# Side-chain swaps in a minibinder against sigma-54

The target is the RNA polymerase subunit sigma-54 from Azospirillum, possibly a single domain of it.

Target sequence: MRLPLQVSFRNLHPSEFLEAKIREKAAKLEKVFDGITRCDVVVERPHHDQRKGWMYHVRIDLTVPGGRIAVRGDDSHAHTDPRAAIRDAFDAAQRQLSDWIARKRTVEALEAAD

Starting minibinder: PSEEELLEMADILIEYADSRKDMEAYTLLEDWVFKLVKRTKSEELVREILRRAEEADPEIYSRVYEAYEDAEYFQ

Co-folded model of the target and the binder:
Amino acid sequence: MRLPLQVSFRNLHPSEFLEAKIREKAAKLEKVFDGITRCDVVVERPHHDQRKGWMYHVRIDLTVPGGRIAVRGDDSHAHTDPRAAIRDAFDAAQRQLSDWIARKRTVEALEAAD
Amino acid sequence: PSEEELLEMADILIEYADSRKDMEAYTLLEDWVFKLVKRTKSEELVREILRRAEEADPEIYSRVYEAYEDAEYFQ
């Protein structure tokens, strides 16, 4: 994978295992669109839920030509299992990336028809 | 560390995960196994760790196996 990737852990011990999973997912995004110039991922454990234990949030920022694609680590993507939080965040990132690609192609087609 | 010492560490982490049954303990064990498999050439050590994880609990085995498999893939 040639995509620049930065992984940060907030309020939890860094994990080479989790970072490897993130790197694998980022490589799949690069295959969807090789114009991504940077991928920044933050894994965080903001607070302990007294009933459920630790909740993990994952944020992803993709730098693309002319913009940014951001997946927010809010409660709708929070998980007690950090593996699930990573999976869900990257699934969202891929959907947003695909939508961005489709919009870009539509704009290019309209401009060419001029 | 010797293989005997590594097996003792594995037992401690497996017993910790089995007693707590939470994501912090599982993540600690997974990360330790991942790092070990990347560094060792001993297939016997890895097999024994997997066997001990399986004896402890199916969930622990599943997590240790995934860490082992991922470490093999990224070598």
């Amino acid at each position: 994978m040639r995509l620049p990737l930065q992984v940060s852990f907030r309020n939890l011990h860094p994990s080479e295992f989790l970072e490897a999973k993130i790197r694998e997912k980022a490589a799949k995004l690069e295959k969807v669109f090789d114009g991504i110039t940077r991928c920044d991922v933050v894994v965080e454990r903001p607070h302990h839920d007294q009933r459920k234990g630790w909740m993990y949030h994952v944020r992803i920022d993709l730098t693309v030509p002319g913009g940014r694609i951001a997946v927010r680590g809010d409660d709708s993507h929070a998980h007690t299992d950090p593996r699930a939080a990573i999976r869900d965040a990257f699934d969202a990132a891929q959907r947003q990336l695909s939508d961005w690609i489709a919009r870009k192609r539509t704009v290019e087609a309209l401009e060419a028809a001029d | 560390p010797s293989e005997e010492e590594l097996l003792e560490m594995a037992d401690i982490l497996i017993e910790y995960a089995d007693s707590r049954k939470d994501m912090e303990a599982y993540t600690l064990l997974e990360d330790w196994v991942f790092k070990l498999v990347k560094r060792t050439k001993s297939e016997e050590l890895v097999r024994e760790i997997l066997r001990r994880a399986e004896e402890a609990d199916p969930e622990i085995y599943s997590r240790v196996y995934e860490a082992y498999e991922d470490a093999e893939y990224f070598q």

All structures here are computed, not measured, as is every verdict on whether a swap raises, lowers or preserves binding.

## Phe34Trp

Once Phe34Trp is made in the starting design, our first parent, the predicted interaction is undermined. Phe34, on binder helix 2, rests against the target's Glu16, Phe17 and Ala20. The indole may be too bulky there, but the mutant cannot be placed reliably, so that is a guess.

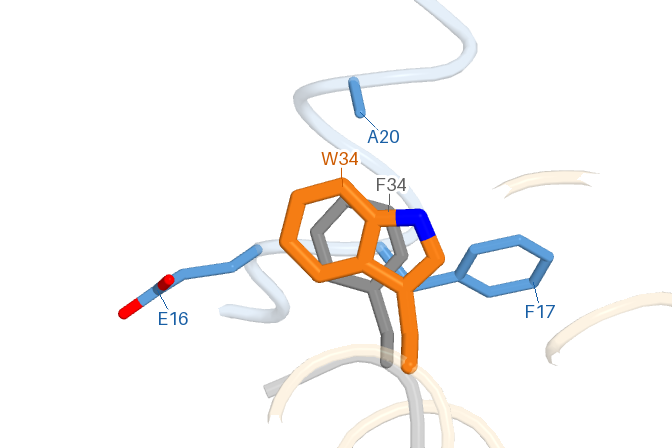
Phe34Trp beside target Glu16, Phe17 and Ala20, with the old side chain gray, the new one orange and target residues blue. The close-ups each come from a single predicted structure, whose polar contacts are dashed; the text goes by what most predictions agree on, which may be fewer bonds.

## Phe34Asn

Phe34Asn is predicted to hurt binding. Again no dependable binding mode emerges. A small polar amide is presumably a poor substitute for a ring covering the target's Phe17 and Ala20.

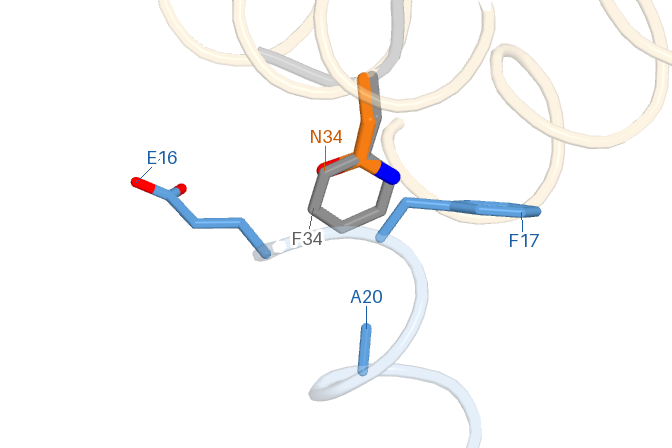
Phe34Asn overlaid on the parent's pose, near target Glu16, Phe17 and Ala20.

## Glu30Tyr

Versus the parent, the Glu30Tyr mutant is predicted to be the weaker binder. Glu30, also on helix 2, touches target Phe17 and forms a salt bridge with Arg83. Tyrosine removes the charge and adds bulk, and the uncertain pose leaves open which matters.

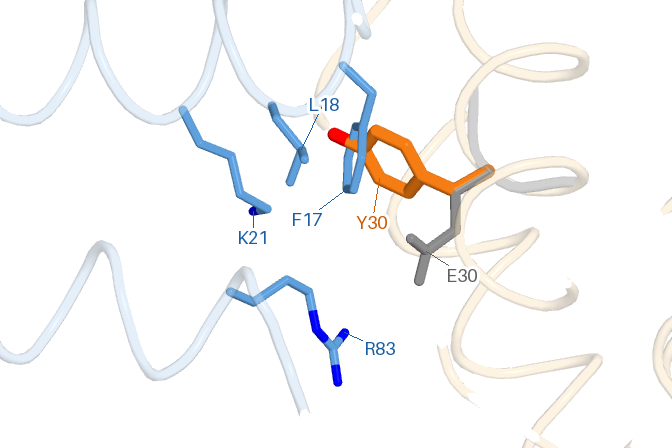
Glu30Tyr overlaid on the parent's pose, near target Phe17, Leu18, Lys21 and Arg83.

## Glu24Tyr, Asp31Met and Phe74His

With Glu24Tyr, Asp31Met and Phe74His in place, the modelled interaction is weakened. In the parent, binder Glu24 pairs with target Arg45, Asp31 hydrogen-bonds to the backbone of target Glu16 and Phe17, and Phe74 leans on target Ala20. Methionine cannot replace those hydrogen bonds, but the mutant has no trustworthy pose and no swap can be singled out.

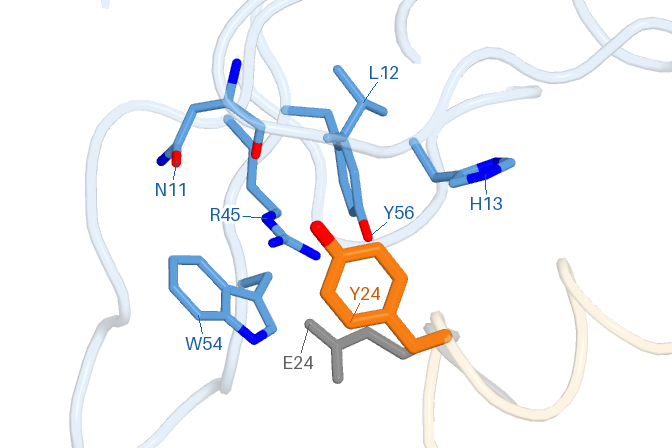
Glu24Tyr overlaid on the parent's pose, near target His13, Arg45, Trp54 and Tyr56.

## Asp70Leu

Asp70Leu is computed to help binding greatly. Asp70, on binder helix 4, touches target Phe17 and forms a salt bridge with Lys21. Leucine gives up that bridge but lies across the target's Phe17, Ala20, Lys21 and Glu24. The stems of lysine and glutamate are hydrocarbon, so this patch is probably greasier than its charges suggest.

Elsewhere, binder Asp31 gains a hydrogen bond to Ser15 and Phe74 reaches Arg23, while Lys38 loses its bridge to target Glu16. This mutant becomes the parent.

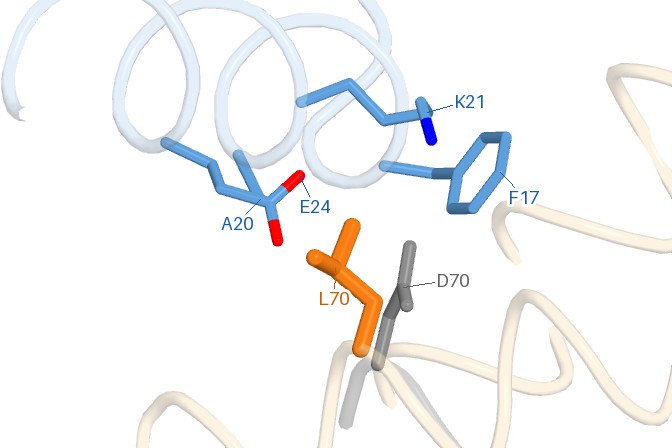
Asp70Leu with target Phe17, Ala20, Lys21 and Glu24.

## Arg63Glu

Against the new parent, Arg63Glu is expected to bind far more weakly. Arg63, on helix 4, forms a salt bridge with target Asp81 while lying against the like-charged Arg83. Glutamate pairs with Arg83 instead, which looks attractive on paper but apparently does not repay the lost bridge and packing.

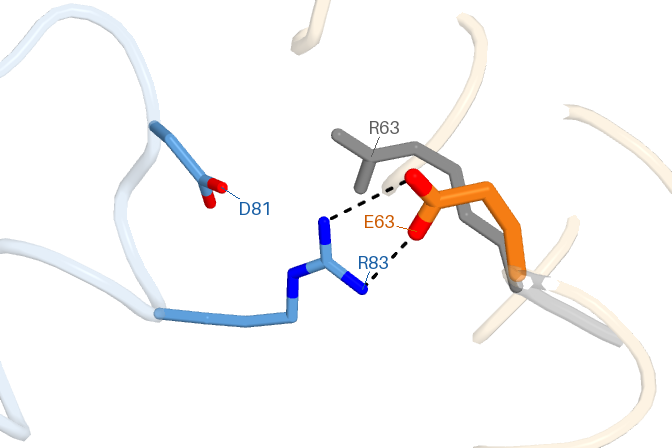
Arg63Glu with target Asp81 and Arg83.

## Thr27Leu

Once Thr27Leu is made, the predicted interaction is strengthened. Thr27, on helix 2, only grazes the target's Ser15, Leu18 and Pro82. Leucine makes real contact with Leu18, plausibly filling a hydrophobic gap, and is carried forward.

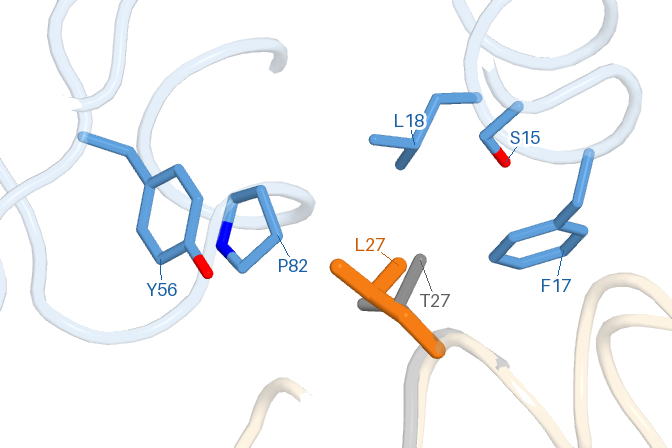
Thr27Leu with target Ser15, Phe17, Leu18, Tyr56 and Pro82.

## Glu30Ala

Glu30Ala hurts binding in the prediction. In this parent Glu30 touches target Phe17 but no longer bridges to Arg83. Alanine keeps the Phe17 contact and binder Glu66 gains one with Arg83, so the contacts do not explain the loss. The parent keeps Glu30.

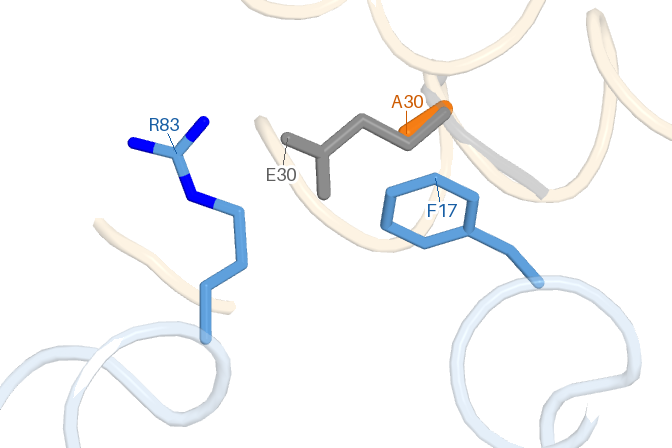
Glu30Ala with target Phe17 and Arg83.

## Phe34Tyr, Arg63Asp and Leu70Glu

The mutant combining Phe34Tyr, Arg63Asp and Leu70Glu is predicted to be much the weaker binder. Tyr34 keeps the phenylalanine's contacts. Asp63 trades the bridge to target Asp81 for one to Arg83, which binder Glu30 also engages. Glu70 forms a salt bridge and a backbone hydrogen bond with target Lys21, but brings like charge close to target Glu24. The earlier single swaps make the two new acids the likely suspects, though neither is isolated here.

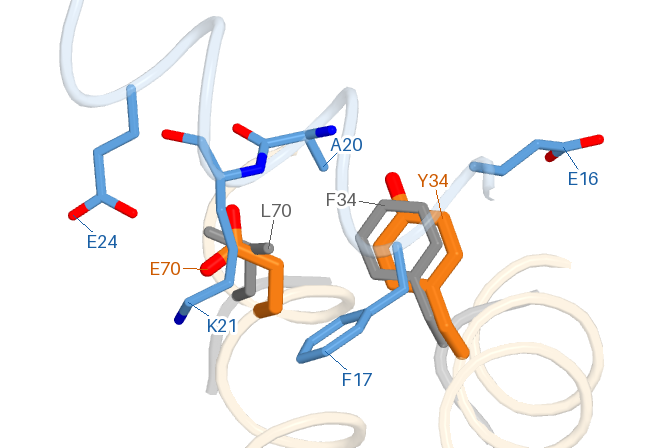
Leu70Glu and Phe34Tyr with target Glu16, Phe17, Ala20, Lys21 and Glu24.

## Phe34Tyr, Ser42Asp and Arg47Gln

With Phe34Tyr, Ser42Asp and Arg47Gln, the modelled interaction is about the same as the parent's. Binder positions 42, in a loop, and 47, on helix 3, make no lasting target contact before or after. Tyr34 still covers target Glu16, Phe17 and Ala20, so the added hydroxyl seems tolerated. None of these swaps is kept.

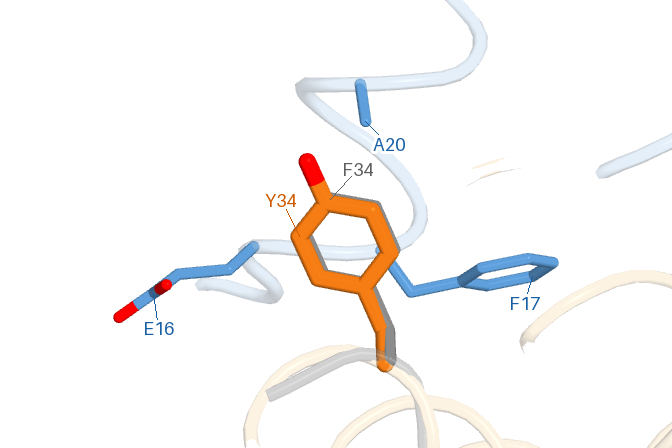
Phe34Tyr with target Glu16, Phe17 and Ala20.

## Phe74Met

Phe74Met is predicted neither to help nor to hurt binding. At the end of helix 4, Phe74 meets the target's Ala20, Arg23 and Glu24, and methionine retains all but Arg23. A flexible hydrophobe seems to serve about as well as the ring. The parent stays as it is.

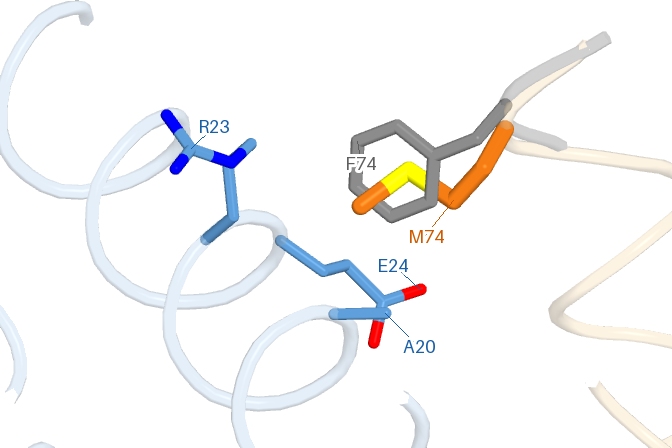
Phe74Met with target Ala20, Arg23 and Glu24.

## Glu30Trp, Asp31Lys and Phe74Trp

Versus the parent, the Glu30Trp, Asp31Lys and Phe74Trp mutant is expected to bind far more weakly. It cannot be positioned with confidence. Lysine cannot accept the hydrogen bonds that Asp31 takes from target Ser15 and the backbone of Glu16 and Phe17, but either tryptophan could also be crowding the interface.

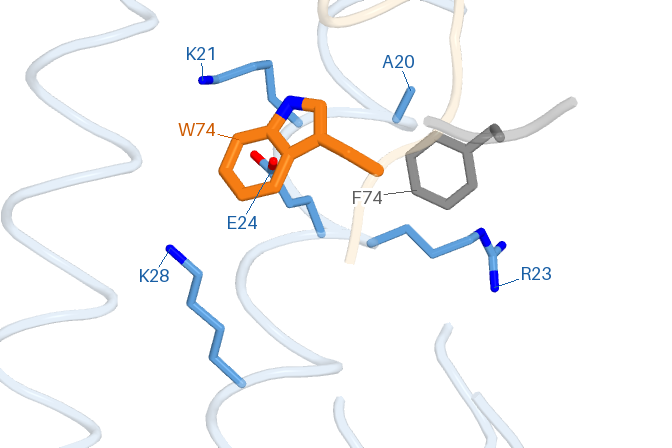
Phe74Trp overlaid on the parent's pose, near target Ala20, Lys21, Arg23, Glu24 and Lys28.

## Arg63Trp

Once Arg63Trp is made, the predicted interaction is severely undermined. The bridge to target Asp81 goes, and the indole contacts only Arg83, which now also pairs with binder Glu30. In this setting, tryptophan seems to gain too little surface to replace what arginine provides.

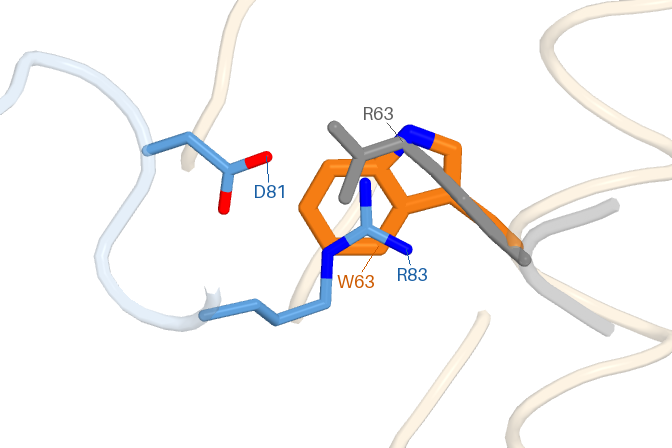
Arg63Trp with target Asp81 and Arg83.

## Glu59Tyr, Arg63Leu and Leu70Phe

Together, Glu59Tyr, Arg63Leu and Leu70Phe are computed to hurt binding badly. On helix 4, Tyr59 hydrogen-bonds to target Arg83, which Glu59 only brushed, and Phe70 meets the same target residues as leucine. Binder Glu30 again pairs with Arg83. Leu63 loses the Asp81 bridge and scarcely reaches Arg83, making it a plausible but unproven cause.

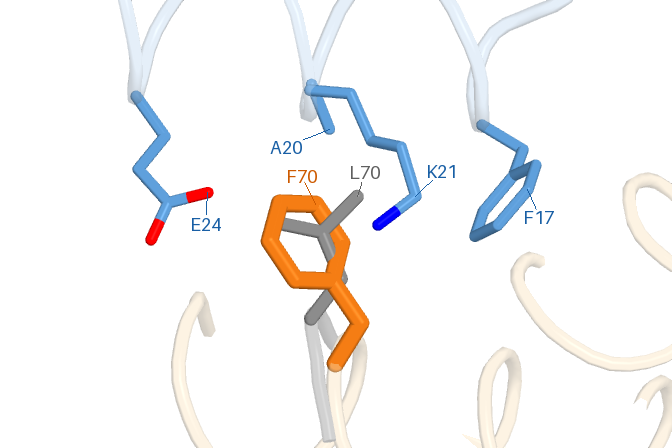
Leu70Phe with target Phe17, Ala20, Lys21 and Glu24.

## Leu27Ile, Glu30Ala and Arg63Trp

The mutant carrying Leu27Ile, Glu30Ala and Arg63Trp is predicted to bind more strongly than the parent, and replaces it. Ile27 keeps target Leu18 and adds Pro82, while Ala30 stays against Phe17. Trp63 gives up the Asp81 bridge but now lies against Phe17 and Pro82 as well as Arg83. Binder Met23 also reaches Tyr56 and Ser62 hydrogen-bonds to Arg83, although Glu59 comes near the like-charged Asp81.

Glu30Ala and Arg63Trp each lost ground alone in this same parent. Perhaps trimming residue 30 lets the indole settle against Phe17. Leu27Ile is never tested alone, however, so the credit belongs to the combination.

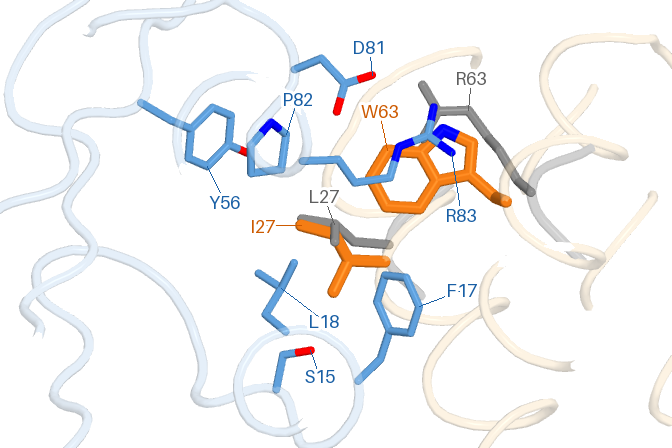
Arg63Trp and Leu27Ile with target Phe17, Leu18, Asp81, Pro82 and Arg83.

## Ile27Trp

With Ile27Trp, the modelled interaction is sharply weakened. Tryptophan keeps target Leu18 but leaves Pro82 for His13 and Ser15, while binder Glu66 gains contact with Lys21. The ring is probably too large for the niche between Leu18 and Pro82, and Ile27 stays.

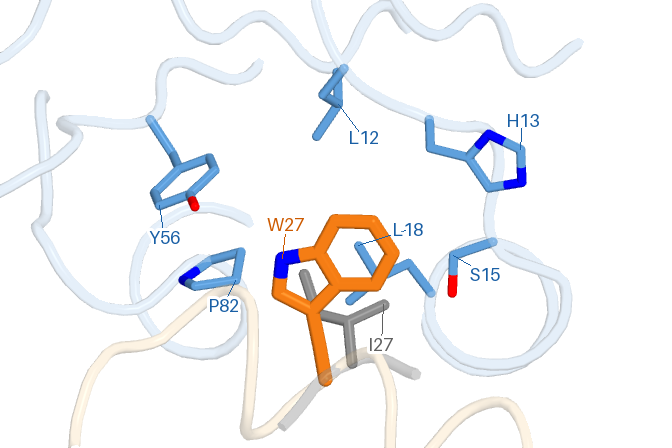
Ile27Trp with target His13, Ser15, Leu18, Tyr56 and Pro82.

## What this target wants

The best design carries Thr27Ile, Glu30Ala, Arg63Trp and Asp70Leu. It is predicted to bind far better than the start, through a confidently modelled interface.

Final sequence: PSEEELLEMADILIEYADSRKDMEAYILLADWVFKLVKRTKSEELVREILRRAEEADPEIYSWVYEAYELAEYFQ

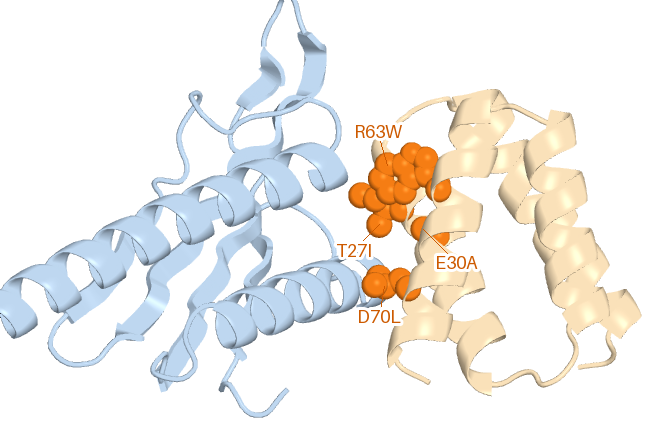
The final complex, with the target pale blue, the binder pale orange and side chains that differ from the start as orange spheres.

The predictions favor a well-fitted hydrophobic surface on binder helices 2 and 4, centred on target Phe17. Binder position 70 prefers leucine to aspartate, even at the cost of a salt bridge. Position 27 suits leucine or isoleucine against target Leu18. Position 34 wants phenylalanine and appears to accept tyrosine, while 74 takes phenylalanine or methionine.

Binder positions 30 and 63 are best chosen together. With Glu30, arginine beats every replacement tried at 63, but the best prediction combines Trp63 with Ala30 and Ile27.

Around this core, the final model keeps binder Asp31 hydrogen-bonded to target Ser15 and the adjoining backbone. Binder Glu24 pairs with Arg45, Lys35 with Glu16, Glu59 with Arg83, and Glu66 with Lys21 and Arg83. These look worth keeping, though none is swapped alone.

The predictions argue against tryptophan at 27 or 34, asparagine at 34, tyrosine at 30, and acids at 63 or 70. Here, a new salt bridge is a poor reason to give up good packing.